A lysine on a short loop between two helices marks this site on the ancillary SecYEG translocon subunit/cell division coordinator CpoB TPR domain-containing protein from Rhodospirillales. The surrounding helices offer acidic side chains, amides and small nonpolar patches.

Target sequence: MDVADEQDLLFREIDEDLKQERLVRLWTSYGKYLIAGALAIVIGVAGTMGWQKYDLGQRQAQGDQFADAIKLIDEDKQNDAINALKSLASRGDIGFGMLARFRAAALNVENNNSDAAIKIYTELSTDTALEKIYRELAIVLGALLEIDAQKSKTKLIERANELAQSFGPWRHNAQEVQALVALRSNKIKTAISIFKDLAKASNAPPGVKARANEMLIITENN

Starting nanobody: QVQLVESGGGLVQAGGSLRLSCAASGRTSSIDGMGWFRQAPGKEREFVAAISLSSGSTYYADSVKGRFTISRDNAKNTVYLQMNSLKPEDTAVYYCAAEDILLGYFTEESFDYWGQGTQVTVSS

Modelled complex:
């Protein structure tokens, strides 16, 4: 376990010491773990949506096309899988189309194609045919990618700020985005304040609270 | 690299109105939000209002909601603070501030650029 990697996020603002290079690497390492957590959420959500549609017993042909695309992933043909998912997404079925688009975004992240994934999440976030909860999920996932890619124009991060102020189901995930943006911007006291609020929030998802507490241990020990 | 110039401060009687302006110049394409803080004598600088330069979304401190309105003119890179129903408690130096990334969590640390401040005095 490399404790120095955990500290890079905390000490980015300390620029005068030779230790700062190790502290910056801690931010990079922990930022990736948060992005990996977000990707796991995408896979879980996509799996849940797929099972709900399957339980309703409705769309065998599109289920077969989705399974074919997943098979291409197993065969390490990720570009072919992305193209197959894009083809499925262009059909009129909103449910499988949405699932395919979320999966295609996740594959682009796995292929280190952050710009493509951000584009897909942006399109999902504005698609009024989708239910609000899924448009908002796309905002959170895309905002996390904008942080990791260090984008100067951060439309999804700004929209996540609106979610953070809302009463919706993603509000605490959006507040976590705010804390990560503060860390990236070297605004450490602000990030600590947000993590404290998240750690105390009775309604916050356990994963968000756990990560907030972990970040407080890191930021306050340094 | 971003310069902020405030104007519009002054002396006003309680119940009156003032409009503050803040013009941004320099590398204004990098800023995402602008807003106002104020500092009364002997007190800490406190958040007043902010606006997103891209979406136009507005944010207010509870103490000024319903009395103050922030707005923008993107063509002039200028934001305005319309202050109505002024109270003696509103007496302070008002500072324009801007931030590269709008955090939605408004602390003095969260803003990257600051103006020189303009005095607002509300007499009884």

All structures and binding effects here are computed, and only experiments could confirm them. Numbering is sequential along each chain, with no antibody scheme; residues above 124 are always the target's.

Initially, the nanobody's CDR2 serines hydrogen-bond to target Glu158 and Glu162. CDR3 runs across the helices to the loop lysine, Lys187. Each design modifies the best design so far, beginning with this one.

## Design 1: S54N, D112Y

Together, S54N and D112Y are predicted to impair binding severely. Binder Ser54 originally hydrogen-bonds to Glu158, and Asp112 forms a salt bridge with Lys187. The variant cannot be placed reliably. Losing the charge pair is a plausible cause, but neither change is isolated.

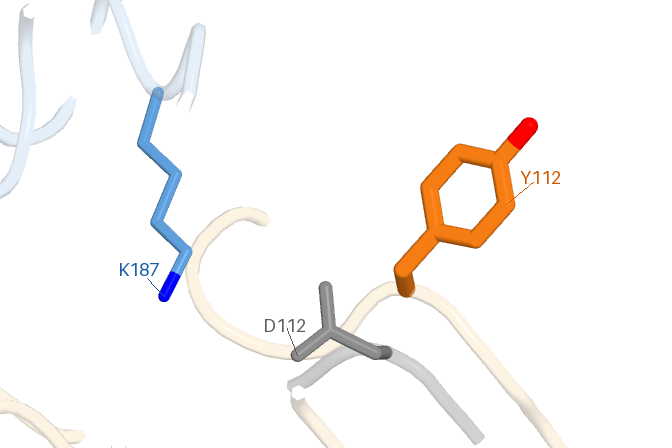
D112Y beside target Lys187, with the old side chain gray, the new one orange and the target blue. Only one of the repeated predictions is pictured each time, with dashes for its possible hydrogen bonds; a bond that most other predictions lack is treated as absent in the text.

## Design 2: I101L, Y105L

With I101L and Y105L, predicted affinity is much lower. Binder Ile101 only grazes the target, whereas Tyr105 lies against Thr190 and Ile194 and hydrogen-bonds to Asp197. Leucine lacks both ring and hydroxyl, which may explain why no dependable complex emerges.

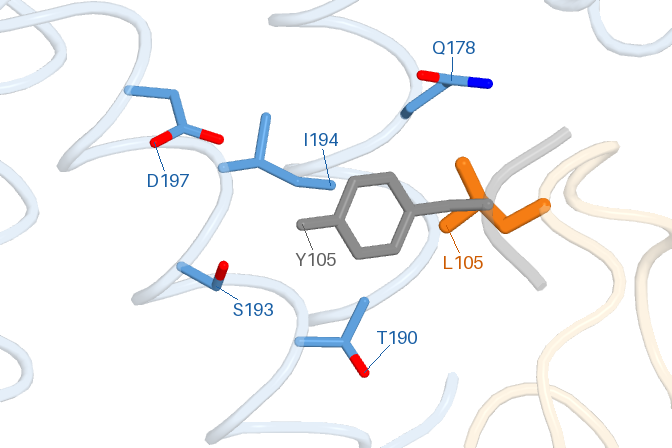
Y105L with target Thr190, Ile194 and Asp197.

## Design 3: E99L, S110D

E99L with S110D makes a poorer predicted binder. In the starting nanobody, Glu99 brushes Lys187 and Ser110 bonds to it through the backbone. The new arrangement is uncertain, and those contacts offer no clear explanation.

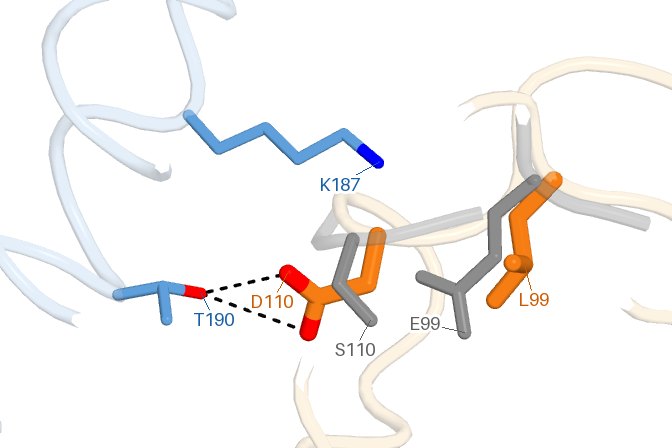
S110D and E99L near target Lys187 and Thr190.

## Design 4: S55T, S110E

The nanobody carrying S55T and S110E is far less likely to bind, by the model. Its Ser55 previously bonds to Glu158, and its Ser110 backbone to Lys187. An added acid near lysine looks attractive, yet the pair yields no trustworthy structure to interpret.

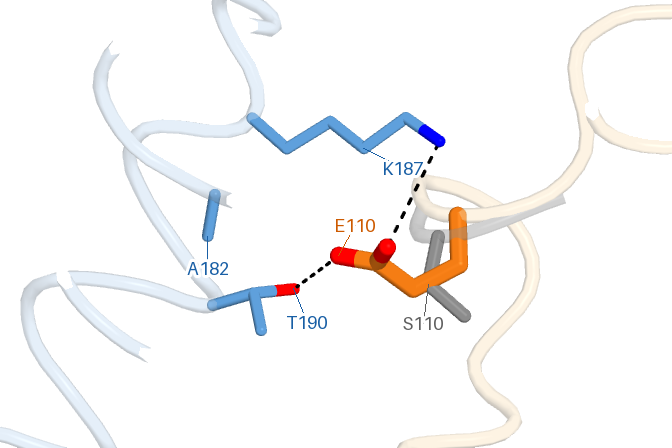
S110E with target Ala182, Lys187 and Thr190.

## Design 5: I101V

I101V alone sharply lowers predicted affinity. Binder Ile101 lightly touches Thr154, Val181, Arg184 and Ser185; with valine, the docking is unresolved. Such slight contacts hardly explain the cost of one carbon, though isoleucine might support the shape of CDR3.

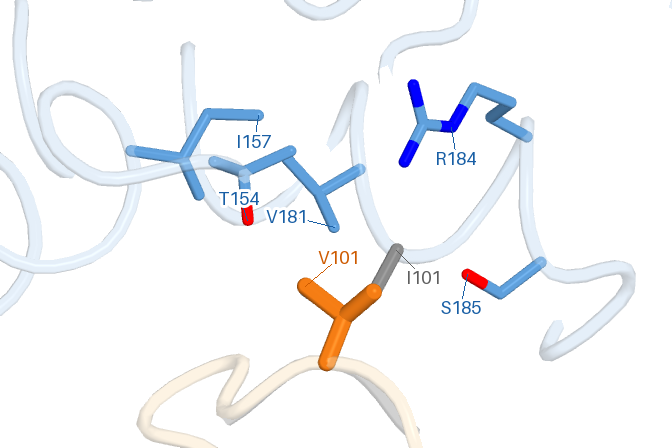
I101V laid onto the earlier design's pose, near target Thr154, Val181, Arg184 and Ser185.

## Design 6: D112E

D112E gives a much poorer predicted binder. Glutamate keeps the charge that binder Asp112 presents to Lys187, but the model finds no convincing placement. The salt bridge, or the surrounding loop, probably depends on aspartate's shorter reach.

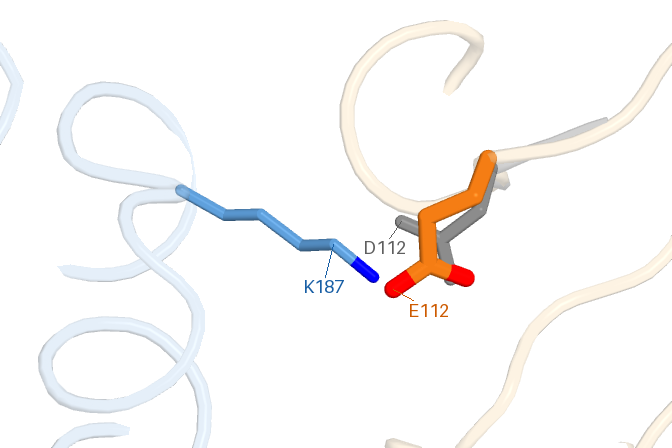
D112E overlaid on the earlier design's pose, beside target Lys187.

## Design 7: S29A, S52A

S29A and S52A leave predicted affinity about the same. Binder position 29 has no lasting target contact either way. Ala52 rests against Glu158 where serine makes a hydrogen bond, and binder Asp32 no longer crowds that acid. The lost bond and eased repulsion may offset each other. Neither change is kept.

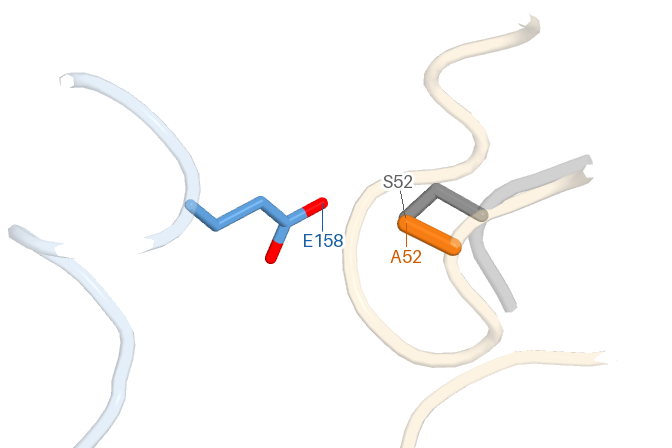
S52A beside target Glu158.

## Design 8: Y105H, E109H

Combining Y105H and E109H is predicted to impair binding greatly. Binder Glu109 originally hydrogen-bonds to the backbone of Ile188, Lys189 and Thr190, and to the Thr190 side chain. Histidine probably mimics neither this carboxylate nor Tyr105's reach to Asp197, though the variant's position is too uncertain to tell.

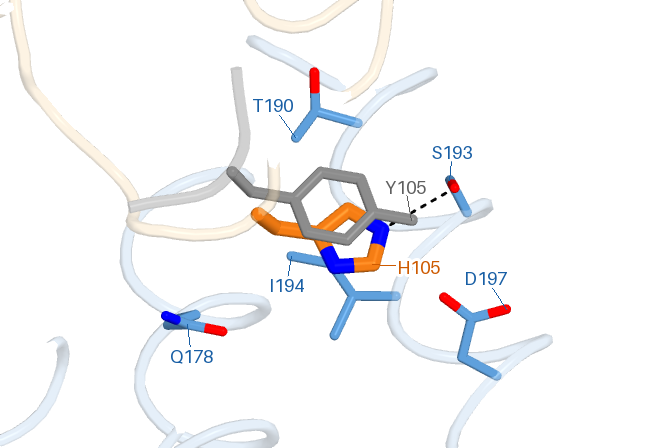
Y105H with target Thr190, Ser193, Ile194 and Asp197.

## Design 9: G104L, E109Q

With G104L and E109Q, the nanobody is about as likely to bind, by the model. Its Leu104 keeps glycine's backbone bond to Gln165 and adds packing against Asn161 and Glu162. Gln109 still touches Lys189 but loses glutamate's hydrogen bonds, while binder Glu99 gains a salt bridge to Lys187. Gains may balance losses, and the starting sequence remains the best design so far.

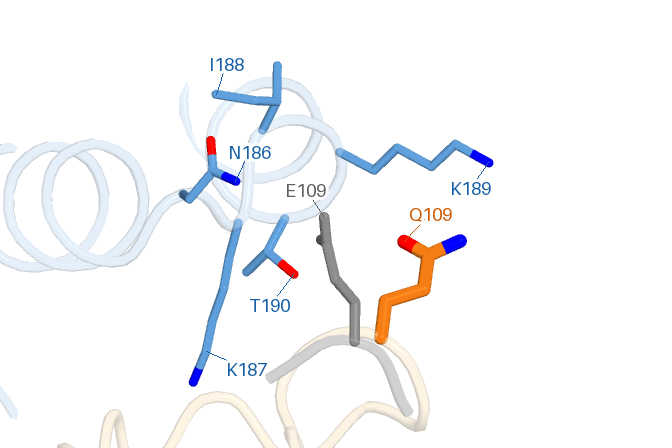
E109Q beside the target stretch from Asn186 to Thr190.

## Design 10: D32R

Predicted affinity is higher with D32R. In CDR1, Asp32 puts a negative charge close to target Glu158; arginine only skims Ser152, Thr154 and Glu158. No salt bridge forms, and binder Ser55 loses its bond to Glu158, so relief of repulsion is the likeliest explanation. D32R is carried forward.

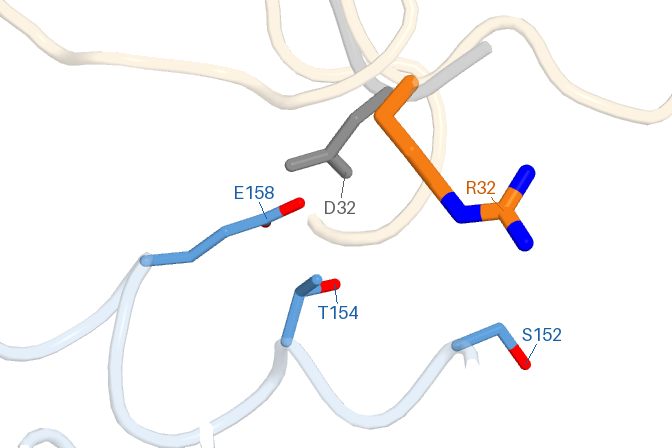
D32R with target Ser152, Thr154 and Glu158.

## Design 11: E109T, D112Q

E109T plus D112Q produces a far poorer predicted binder. The changes remove two nanobody carboxylates, one gripping the target backbone and one pairing with Lys187. Either loss could explain the absence of a reliable complex.

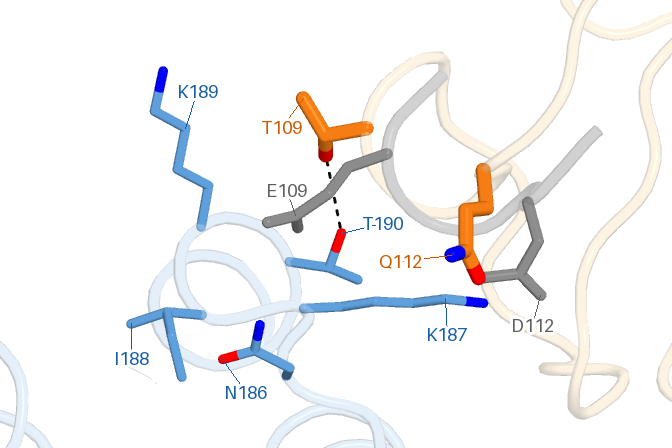
E109T and D112Q near target Lys187, Ile188, Lys189 and Thr190.

## Design 12: E99S, D112N

Predicted affinity falls steeply with E99S and D112N. Binder Ser99 hydrogen-bonds to Lys187, which glutamate merely grazes, but Asn112 hardly reaches that lysine, and Leu102 stops packing against Glu158. A neutral hydrogen bond seems a poor substitute for Asp112's salt bridge.

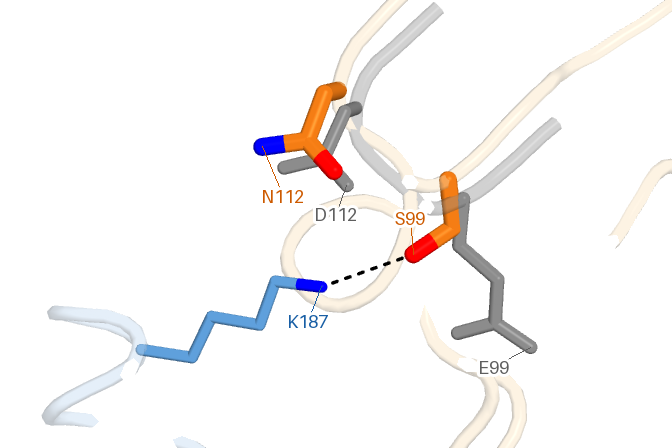
D112N and E99S beside target Lys187.

## Design 13: S55N, S110N

S55N and S110N are predicted to impair binding. Binder position 55 shifts its faint contact from Glu158 to Glu162. Asn110 retains the backbone bond to Lys187 and adds packing and a bond to Thr190. However, binder Ser57, Tyr105 and Thr107 lose bonds to Glu162, Asp197 and Thr190, respectively, which may outweigh the local gain.

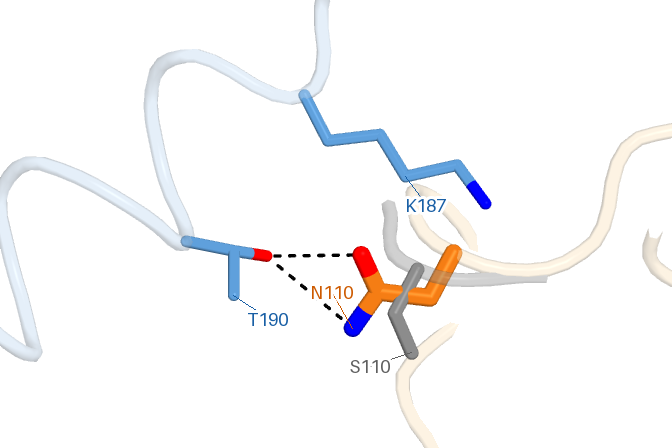
S110N with target Lys187 and Thr190.

## Design 14: S55F, G104N

S55F with G104N makes a better predicted binder. Where serine scarcely meets the target, binder Phe55 lies across Glu158, Arg159 and Glu162; even charged residues have carbon stems that a ring can cover. Asn104 keeps the backbone bonds to Gln165 and Gln178 and adds bonds to Glu162 and the Asn161 backbone. Binder Arg32 also gains a salt bridge with Glu158. Either change could be responsible, and both are kept.

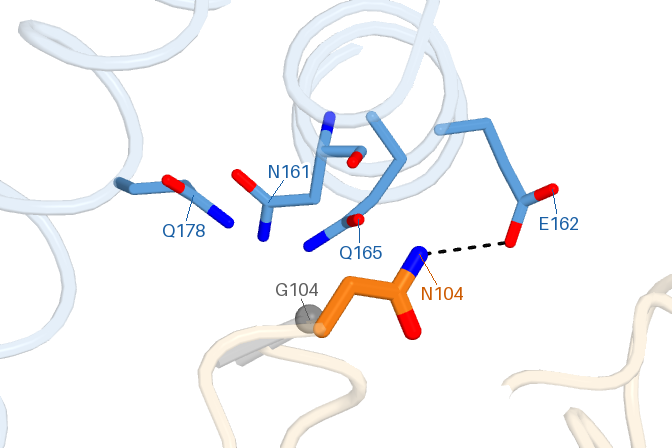
G104N among target Asn161, Glu162, Gln165 and Gln178.

## Design 15: F55A, T107Q

After F55A and T107Q, the nanobody is much less likely to bind, by the model. Its Gln107 bonds to Thr190 as threonine does and also reaches Ser193. Ala55 gives up the ring's packing, and neighbouring Ser57 and Tyr59 lose their bonds to Glu162. This suggests that the damage lies in CDR2, without isolating it.

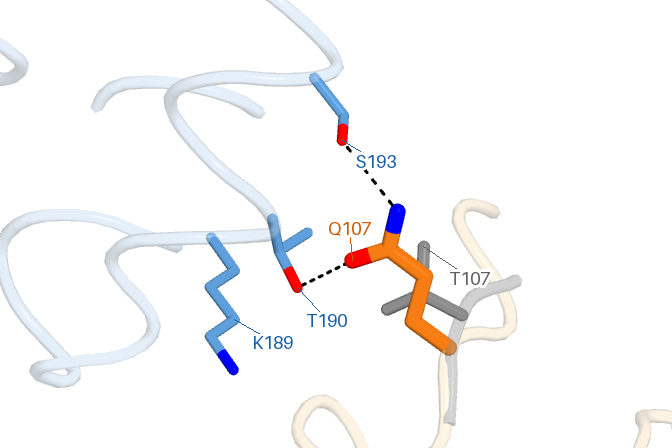
T107Q with target Lys189, Thr190 and Ser193.

## Design 16: E99Q, L102Y

E99Q and L102Y are predicted to improve binding. Binder position 99 has no persistent target contact before or after. Tyr102 preserves leucine's packing against Glu158 and backbone bond to Asn161, adding packing against Asn161 and a hydrogen bond to Glu162. Binder Asn104 trades its Glu162 bond for more contact with Asn161 and Gln165. A ring with a polar tip plausibly suits this surface, although removing Glu99's charge may also help. Both changes are kept.

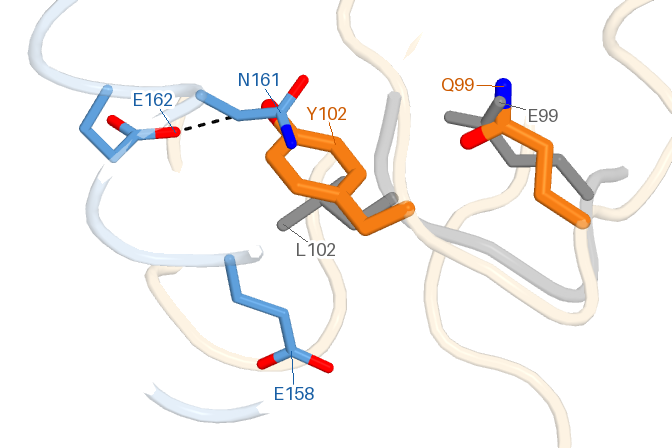
L102Y and E99Q with target Glu158, Asn161 and Glu162.

## Design 17: R32K, S110G

Predicted affinity is essentially unchanged by R32K and S110G. Binder Lys32 maintains the salt bridge to Glu158, and Gly110 the backbone bond to Lys187. Apparently either positive residue serves, and the backbone bond needs no side chain. Neither change is adopted.

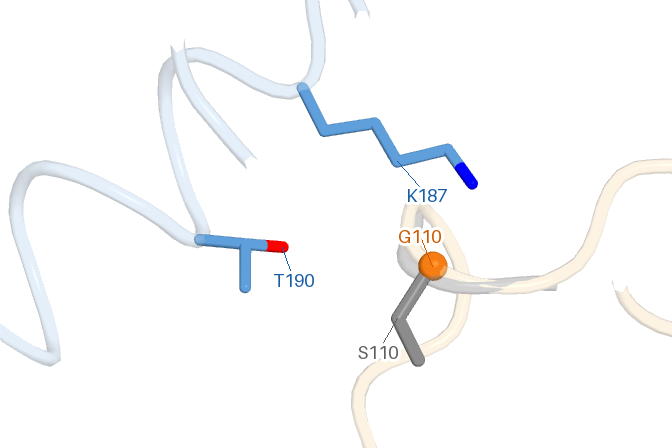
S110G beside target Lys187 and Thr190.

## What the target wants

Design 16 is the best overall, carrying D32R, S55F, E99Q, L102Y and G104N. Its predicted affinity is far higher than the starting nanobody's, and its interface is modelled with confidence.

Final sequence: QVQLVESGGGLVQAGGSLRLSCAASGRTSSIRGMGWFRQAPGKEREFVAAISLSFGSTYYADSVKGRFTISRDNAKNTVYLQMNSLKPEDTAVYYCAAQDIYLNYFTEESFDYWGQGTQVTVSS

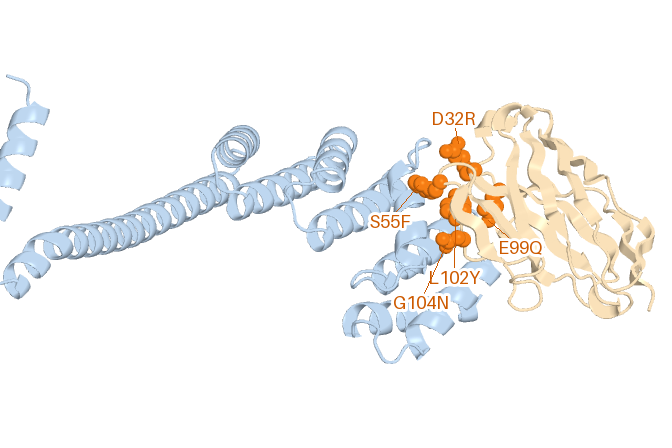
The final complex, with the target pale blue, the binder pale orange and side chains that differ from the start as orange spheres.

Around target Glu158 and Glu162, the predictions favor a positive residue at binder position 32, aromatic rings at 55 and 102, and asparagine at 104, although those last three appear only in paired changes. Across the neighbouring helices, the favored design keeps nonpolar Ile101 and Leu103 against Val181, and Tyr105 against Ile194 while bonding to Asp197. Around the target loop, it keeps a short acid at 112 for Lys187, and glutamate at 109 for the adjacent backbone, though glutamine is tolerated there alongside G104L.

The predictions argue against an acid at binder position 32, shortening Ile101 or lengthening Asp112. With less certainty, paired changes also discourage neutralizing Asp112, replacing Tyr105, removing the ring at 55, or putting anything larger than serine at 110.